Q: How can an antibody grip a helical surface where acidic and basic side chains crowd around a few hydrophobic ones? The target is a helix-turn-helix conjugative transposon-like domain-containing protein from Bacillota.

Target: MNEIIDLIHLAQRGDKQAEAELVKRYEPLINKYSRQNGILNEDCKQQLTIEFILAIRRFDLDRYVKAK

Starting Fv: VH: QVQLLESGAVLARPGTSVKISCKASGFTFSEAIMHWVKQRPGQGLEWIGGNIISNGKLMYDPKFQGRVTITADTSTSTVFMELSSLRSEDTAVYYCARMLLLRLKYWGQGTLVTVSS VL: DIQMTQSPSSLSASVGDRVTITCKASQDIKNVLSWYQQKPEKAPKSLIYYTDNLEDGVPSRFSGSGSGTDYTLTISSLQPEDFATYYCLQAYSYPFTFGGGTKVEIK

This is the structural model for those sequences.
Amino acid sequence: MNEIIDLIHLAQRGDKQAEAELVKRYEPLINKYSRQNGILNEDCKQQLTIEFILAIRRFDLDRYVKAK
Amino acid sequence: QVQLLESGAVLARPGTSVKISCKASGFTFSEAIMHWVKQRPGQGLEWIGGNIISNGKLMYDPKFQGRVTITADTSTSTVFMELSSLRSEDTAVYYCARMLLLRLKYWGQGTLVTVSS
Amino acid sequence: DIQMTQSPSSLSASVGDRVTITCKASQDIKNVLSWYQQKPEKAPKSLIYYTDNLEDGVPSRFSGSGSGTDYTLTISSLQPEDFATYYCLQAYSYPFTFGGGTKVEIK
Repeated sequence: MNEIIDLIHLAQRGDKQAEAELVKRYEPLINKYSRQNGILNEDCKQQLTIEFILAIRRFDLDRYVKAK
Repeated sequence: QVQLLESGAVLARPGTSVKISCKASGFTFSEAIMHWVKQRPGQGLEWIGGNIISNGKLMYDPKFQGRVTITADTSTSTVFMELSSLRSEDTAVYYCARMLLLRLKYWGQGTLVTVSS
Repeated sequence: DIQMTQSPSSLSASVGDRVTITCKASQDIKNVLSWYQQKPEKAPKSLIYYTDNLEDGVPSRFSGSGSGTDYTLTISSLQPEDFATYYCLQAYSYPFTFGGGTKVEIK
């Protein structure tokens, strides 16, 4: 589904609700990689969330859409 | 397989409100981004606003801000547009559309709203 | 707001002619431009997205090009079924805006 691409586009254009929706949809994955010894580490979760948002902002939409 | 089925034509008086619906099928509605488009008789297309269904995020063209309310009911896979304080220039066909990969890929059949005194 | 200036507003052409329709944006829209065909009393149909990606089932005589502020829809050999009005849409930034439309009539 390409709704993720639309959300990334909107987030890159400053839509904070699109950004929040992306974080919400990827939260299970962020949580998975934020666990230490089976326990969620909140500091790690916060850092990975920041890194995810930065990755959204860097995503190359032109390359993705033109790759067909 | 994707379908957007809009509610029937409406005849309304100035100053009243109209609420039209767009029932979706053939895709995961809760993940969709839906839009509304206006077309006056013999005129071009005009974007009204959009809705990120899963979080209720609403974006409106400033021209419609304050008179348009876009809502959704995920249990029935239906998006709604309500237009208040109707005027004669609101006489138009109203389309719902699904955004997918940076364009309005799927469109409803349109709902004619006629505003007459 | 990004204004989309579409030209011409109407044209008449013969079957087989090459037809070119242009949209000019008031600022760079980074290729986030799509083209739609609308026949009388019908909903618009998506033809091309992201400047030059042809929708499935759209004949290859339709093509898109452009960058920055200047975008073009080309019909390489006009057919009778191409009688319609054509619109561009920028979805780069809110509010999304359509061009004014181009009515194509077949001689």

A: Burying polar groups costs them their water, so they need partners in return. Every structure here, and every gain, loss or tie, is a computational estimate. Numbering is sequential along each chain, and residues without a VH or VL label are the target's. Each design is compared with the reference, the best so far.

Q: What happens to affinity when VH E31K is introduced?

A: Predicted affinity rises. In CDR-H1, VH Glu31 sits near the like-charged Glu3. Lysine keeps the packing and backbone hydrogen bond with Arg25, and probably helps by removing that repulsion. This becomes the reference.

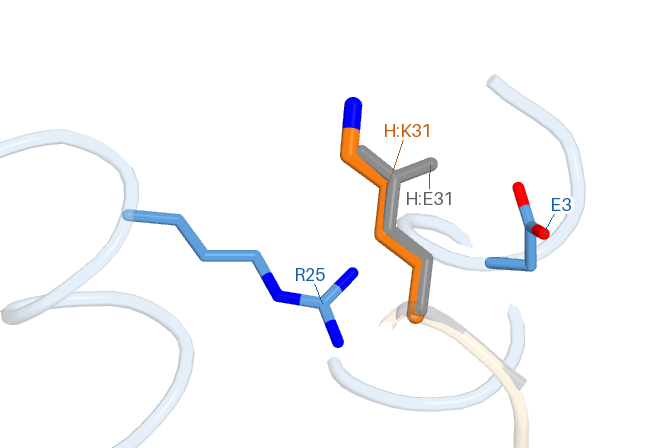
VH E31K near Glu3 and Arg25, with the old side chain gray, the new orange and target residues blue. Throughout, dashed lines are the polar contacts of just the one model drawn; only those that persist from model to model count as bonds in the text.

Q: Would VH L101I, VH L102N and VL Y92G hurt binding?

A: Yes, they are predicted to hurt badly, leaving no reliable pose. The CDR-H3 leucines hydrogen-bond to Asp6 through their backbones and together cover Asn2, Ile5, His9 and Lys68. VL Tyr92 in CDR-L3 holds Arg13. No single mutation can be blamed.

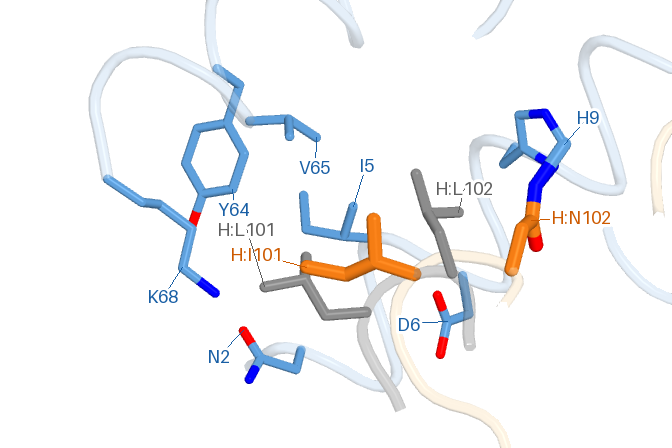
VH L101I and L102N near Asn2, Ile5, Asp6 and His9.

Q: Suppose VH R98D were introduced. What would happen?

A: Binding would probably weaken sharply, and the complex cannot be modelled with confidence. VH Arg98 in CDR-H3 forms a salt bridge with Glu3, so aspartate presumably turns attraction into repulsion.

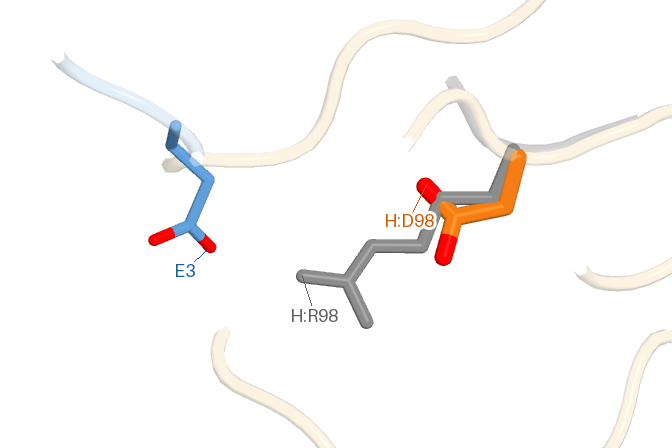
VH R98D laid onto the earlier design's pose, beside Glu3.

Q: What do VH K31Q, K57I and L102Y do to affinity?

A: They lower predicted affinity greatly, with no dependable pose. The original residues rest against Arg25, Gln17 and His9, respectively. Three loops change at once, so the cause is unresolved.

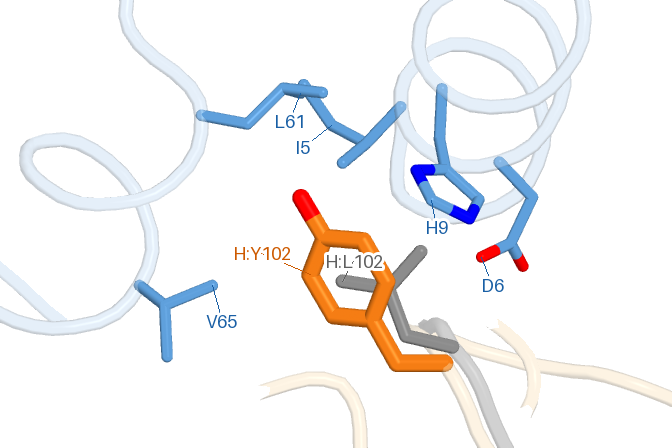
VH L102Y near Ile5, Asp6 and His9.

Q: Is VL Y92W an upgrade over the reference?

A: No, it is a predicted sideways move. Tryptophan gives up tyrosine's hydrogen bonds to Arg13 but lies against both Arg13 and His9. The broader ring may compensate.

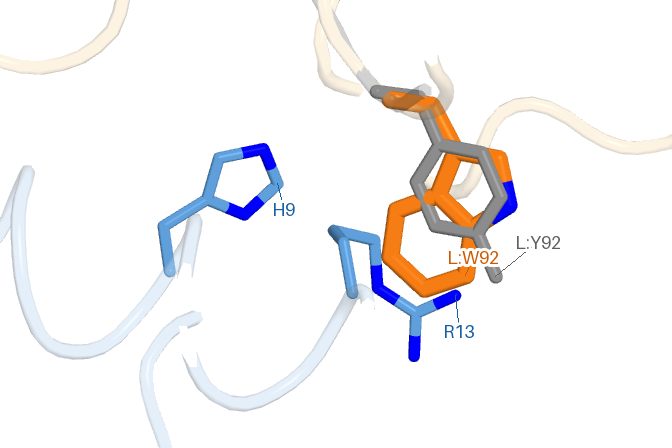
VL Y92W beside His9 and Arg13.

Q: Identify the impact of VH S54G, VH K57Y and VL N31K.

A: Computed binding strength increases. In CDR-H2, VH Gly54 trades serine's hydrogen bond with Glu21 for a backbone bond with Lys24, and VH Tyr57 takes over the packing on Gln17. VH Leu101 also reaches Tyr64. In CDR-L1, VL Lys31 lands near the like-charged Lys66, so not every change need be helping. All three enter the reference.

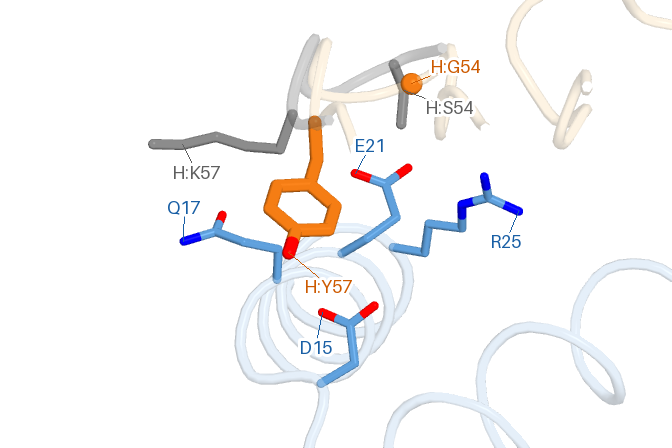
VH S54G and K57Y near Gln17, Glu21 and Arg25.

Q: What happens with VH M99G, VH L100G and VL S93D?

A: Predicted affinity holds steady. CDR-H3 loses methionine's packing on Asp6 and leucine's on Asn2 and Glu3. New contacts may offset this: the VH Gly100 backbone bonds to Asp6, and VL Asp93 in CDR-L3 forms a salt bridge with Arg13. The reference stays.

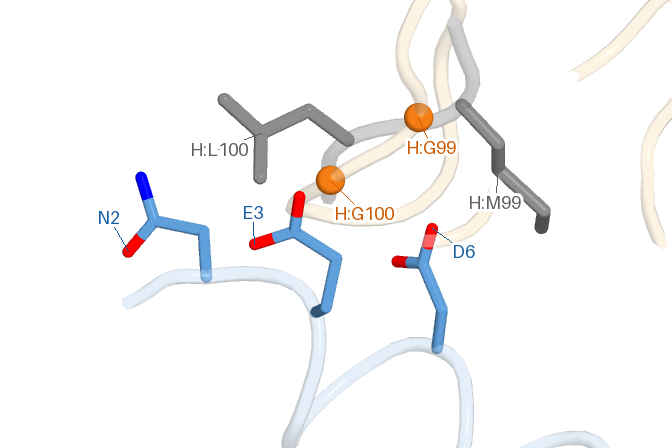
VH M99G and L100G near Asn2, Glu3 and Asp6.

Q: Would VL S93D alone hurt?

A: No, there is likely no real effect. Serine has no lasting target contact, and here aspartate only grazes Arg13, so the salt bridge seems to depend on context.

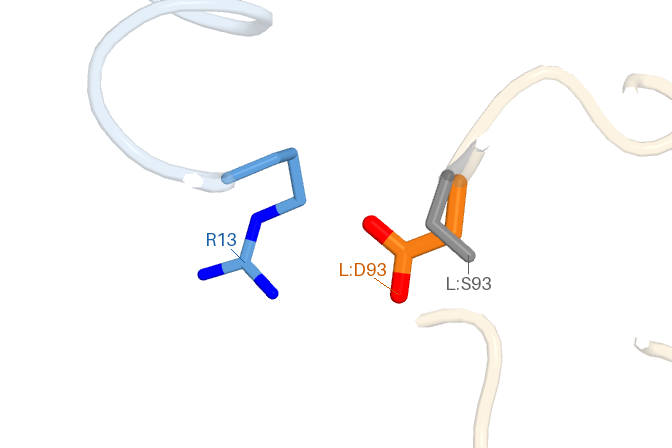
VL S93D near Arg13.

Q: Suppose VH L100G, VL A91S and VL F96Y were introduced?

A: Binding would probably weaken. Glycine again swaps packing on Asn2 and Glu3 for a backbone bond to Asp6. In CDR-L3, VL Ser91 keeps the backbone bond to His9, and VL Tyr96 skims Leu10 as phenylalanine does. Lost packing or poorly accommodated hydroxyls could be responsible.

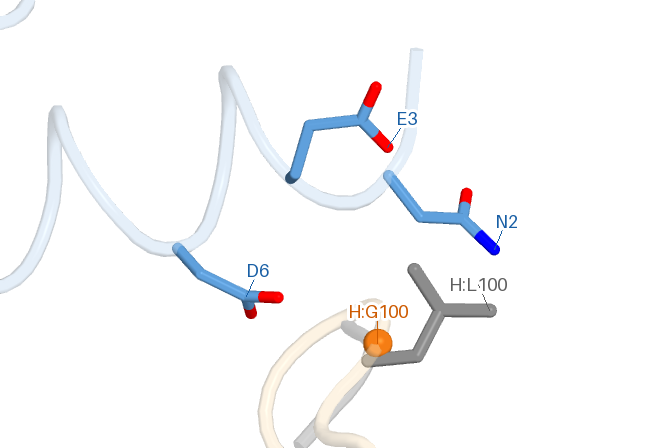
VH L100G near Asn2, Glu3 and Asp6.

Q: What does VH M99G do by itself?

A: It lowers predicted affinity. Glycine hardly reaches Asp6, and VH Ile33 loses its contact there too. In this setting, nothing seems to make up for the missing methionine.

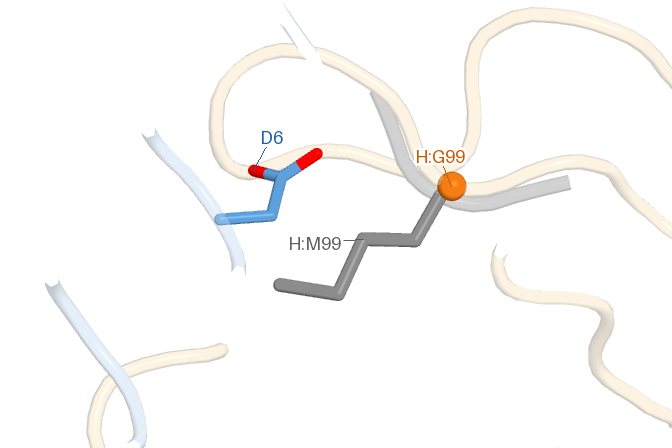
VH M99G beside Asp6.

Q: Is VH S30G an upgrade?

A: No, the prediction is about level. Either residue at this CDR-H1 position only brushes Arg25, so little seems to be at stake.

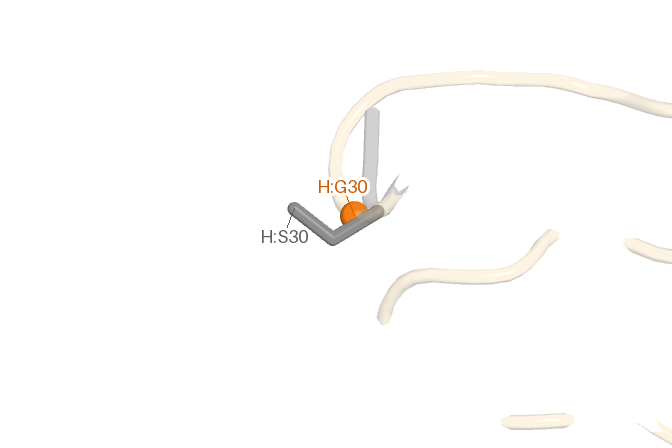
VH S30G, with no target residue close enough to draw.

Q: Identify the impact of VL Y50K.

A: Modelled binding strength decreases. In CDR-L2, VL Tyr50 hydrogen-bonds to Asp62 and rests on it and Val65. Lysine gains a salt bridge to Asp62 but packs only against Val65. An exposed ion pair may be worth less than a well-seated ring.

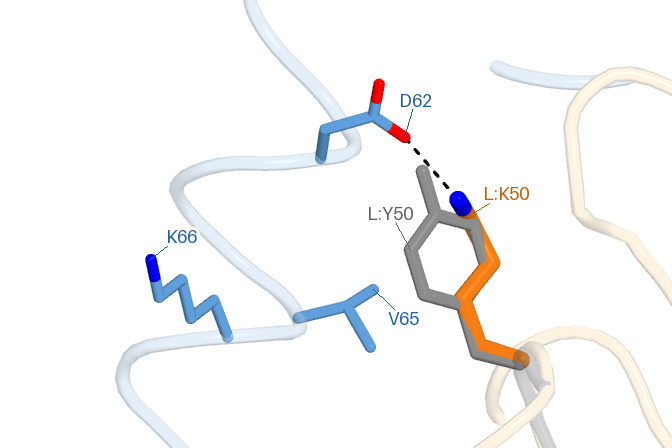
VL Y50K near Asp62, Val65 and Lys66.

Q: What happens with VH L101F, VH L102H and VL Y92E?

A: Predicted affinity falls steeply, and no trustworthy pose emerges. Rings may fit poorly where the leucines meet Ile5, Asp6 and His9, though the loss of tyrosine against Arg13 could also matter.

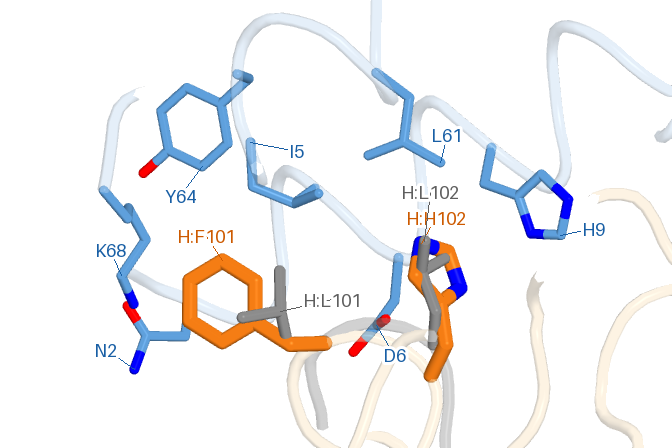
VH L101F and L102H near Ile5, Asp6 and His9.

Q: Would VH N55L, VH L100F and VL Y92I hurt?

A: Yes, they are predicted to. In CDR-H2, VH Leu55 touches Gln17, Ala20 and Glu21 but lacks asparagine's bond to the Gln17 backbone. VH Phe100 keeps Asn2 but loses Glu3, and VL Ile92 retains only packing on Arg13. Extra hydrophobic surface apparently fails to repay the lost hydrogen bonds.

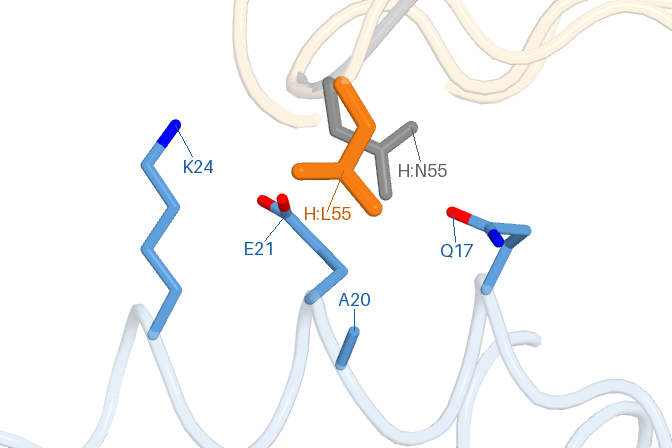
VH N55L near Gln17, Ala20 and Glu21.

Q: Suppose VH L100H, VH L102W and VL Y92D were introduced?

A: Binding would probably weaken drastically, with the pose left uncertain. The replaced residues cover Asn2, Glu3, His9 and Arg13. Tryptophan may crowd the helix, but its effect cannot be separated from the others.

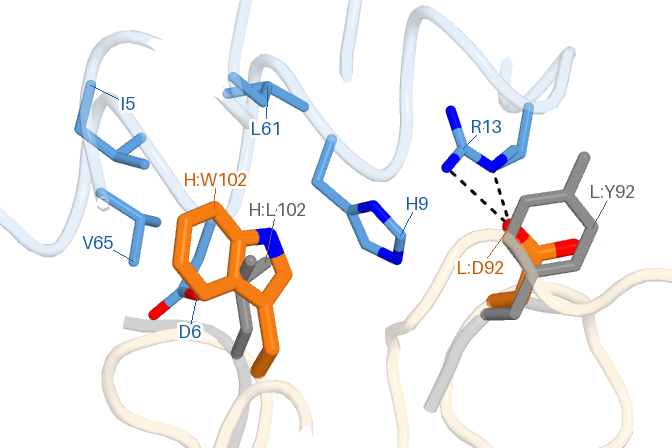
VH L102W and VL Y92D near Asp6, His9 and Arg13.

Q: What do VH G54Y, VH Y57I and VL Y50V do?

A: They lower predicted affinity a great deal. VH Tyr54 leans on Glu21 but loses glycine's backbone bond with Lys24. VH Ile57 lets go of Gln17, and VL Val50 keeps Val65 while abandoning Asp62. These losses plausibly add up.

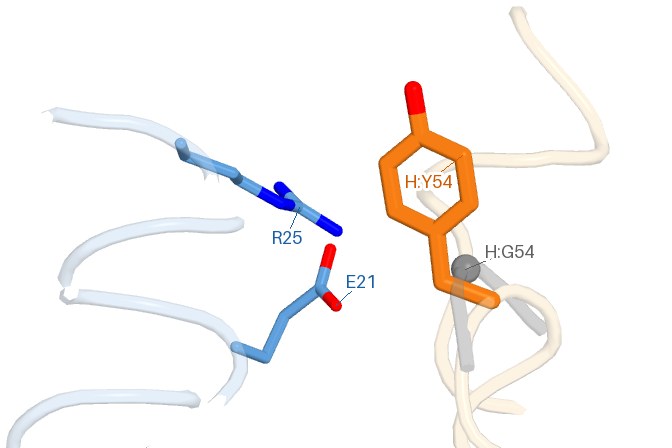
VH G54Y near Glu21 and Arg25.

Q: Are VH M99G, VL Y92F and VL Y94W an upgrade?

A: Yes, a predicted upgrade, and the new reference. In CDR-L3, VL Phe92 drops the hydrogen bond to Arg13 but packs on both it and His9. VL Trp94 keeps tyrosine's contact with Leu10 and adds a hydrogen bond to Asp15. VH Gly99 again gives up packing on Asp6, but now VH Leu100 bonds to that residue through its backbone and VH Leu102 rests against it. Since glycine alone is unfavorable, the gain presumably comes from its partners or the combination.

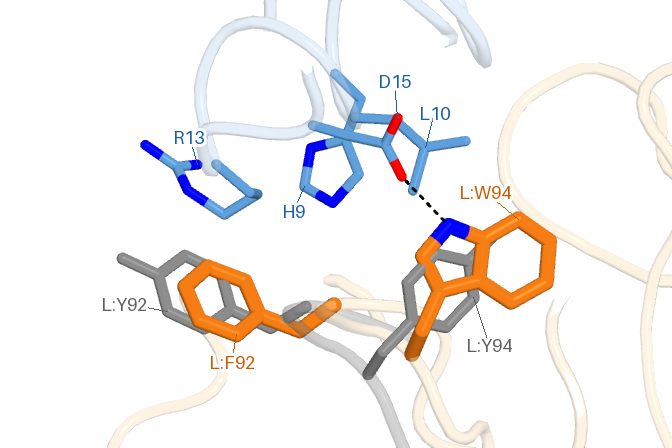
VL Y92F and Y94W near His9, Leu10, Arg13 and Asp15.

Q: Identify the impact of VH Y57I alone.

A: Computed binding strength decreases sharply. Isoleucine still touches Gln17, but contacts with Asn2, Glu3 and Glu21 disappear elsewhere while new polar ones reach Glu21 and Lys66. The contacts don't fully explain so large a drop; a branched side chain may seat the loop less well than a flat ring.

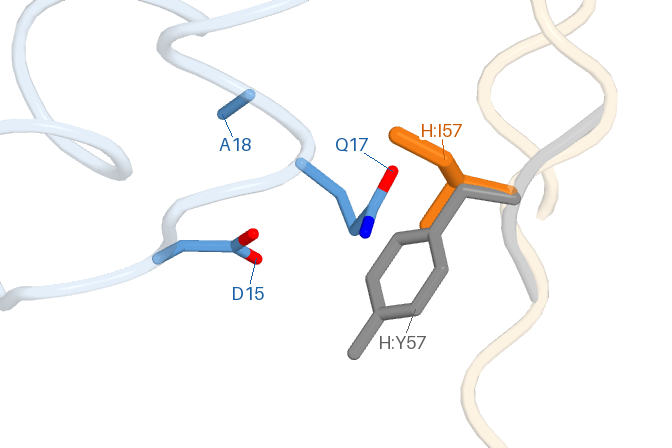
VH Y57I near Asp15, Gln17 and Ala18.

Q: Which design is best overall?

A: The one carrying VH E31K, S54G, K57Y and M99G with VL N31K, Y92F and Y94W. It is predicted to bind far better than the start, with a confidently modelled interface.

Final Fv: VH: QVQLLESGAVLARPGTSVKISCKASGFTFSKAIMHWVKQRPGQGLEWIGGNIIGNGYLMYDPKFQGRVTITADTSTSTVFMELSSLRSEDTAVYYCARGLLLRLKYWGQGTLVTVSS VL: DIQMTQSPSSLSASVGDRVTITCKASQDIKKVLSWYQQKPEKAPKSLIYYTDNLEDGVPSRFSGSGSGTDYTLTISSLQPEDFATYYCLQAFSWPFTFGGGTKVEIK

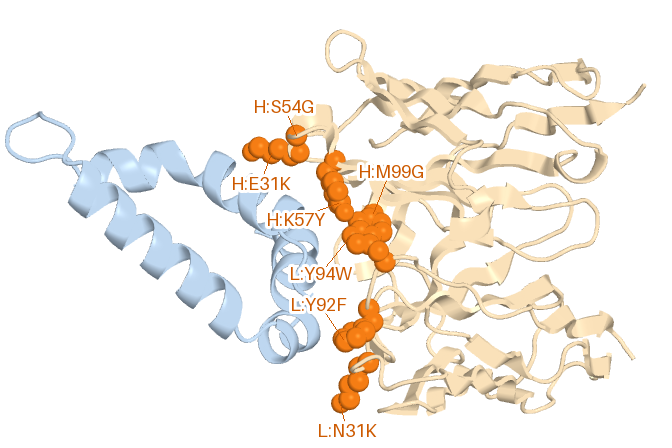
The final complex, with the target pale blue, the binder pale orange and side chains that differ from the start as orange spheres.

Q: What does this target want from a binder?

A: Near Glu3, the predictions favor positive charge, from VH Arg98 and Lys31, and disfavor acids. Along Asn2, Ile5, Asp6 and His9, they favor the leucines at VH 100 to 102, whose backbones bond to Asp6. Every design replacing VH Leu102 fares far worse, though it is never changed alone.

Around that core, they favor aromatics: VH Tyr57 on Gln17, VL Tyr50 on Asp62 and Val65, a ring at VL 92 against His9 and Arg13, and VL Trp94 on Leu10 and Asp15. VH Gly54 and Asn55 supply hydrogen bonds to Lys24 and Gln17, with support only from combined mutations. The predictions argue against isoleucine at VH 57, trading the VL Tyr50 ring for a charge, and removing VH Met99 without compensating changes.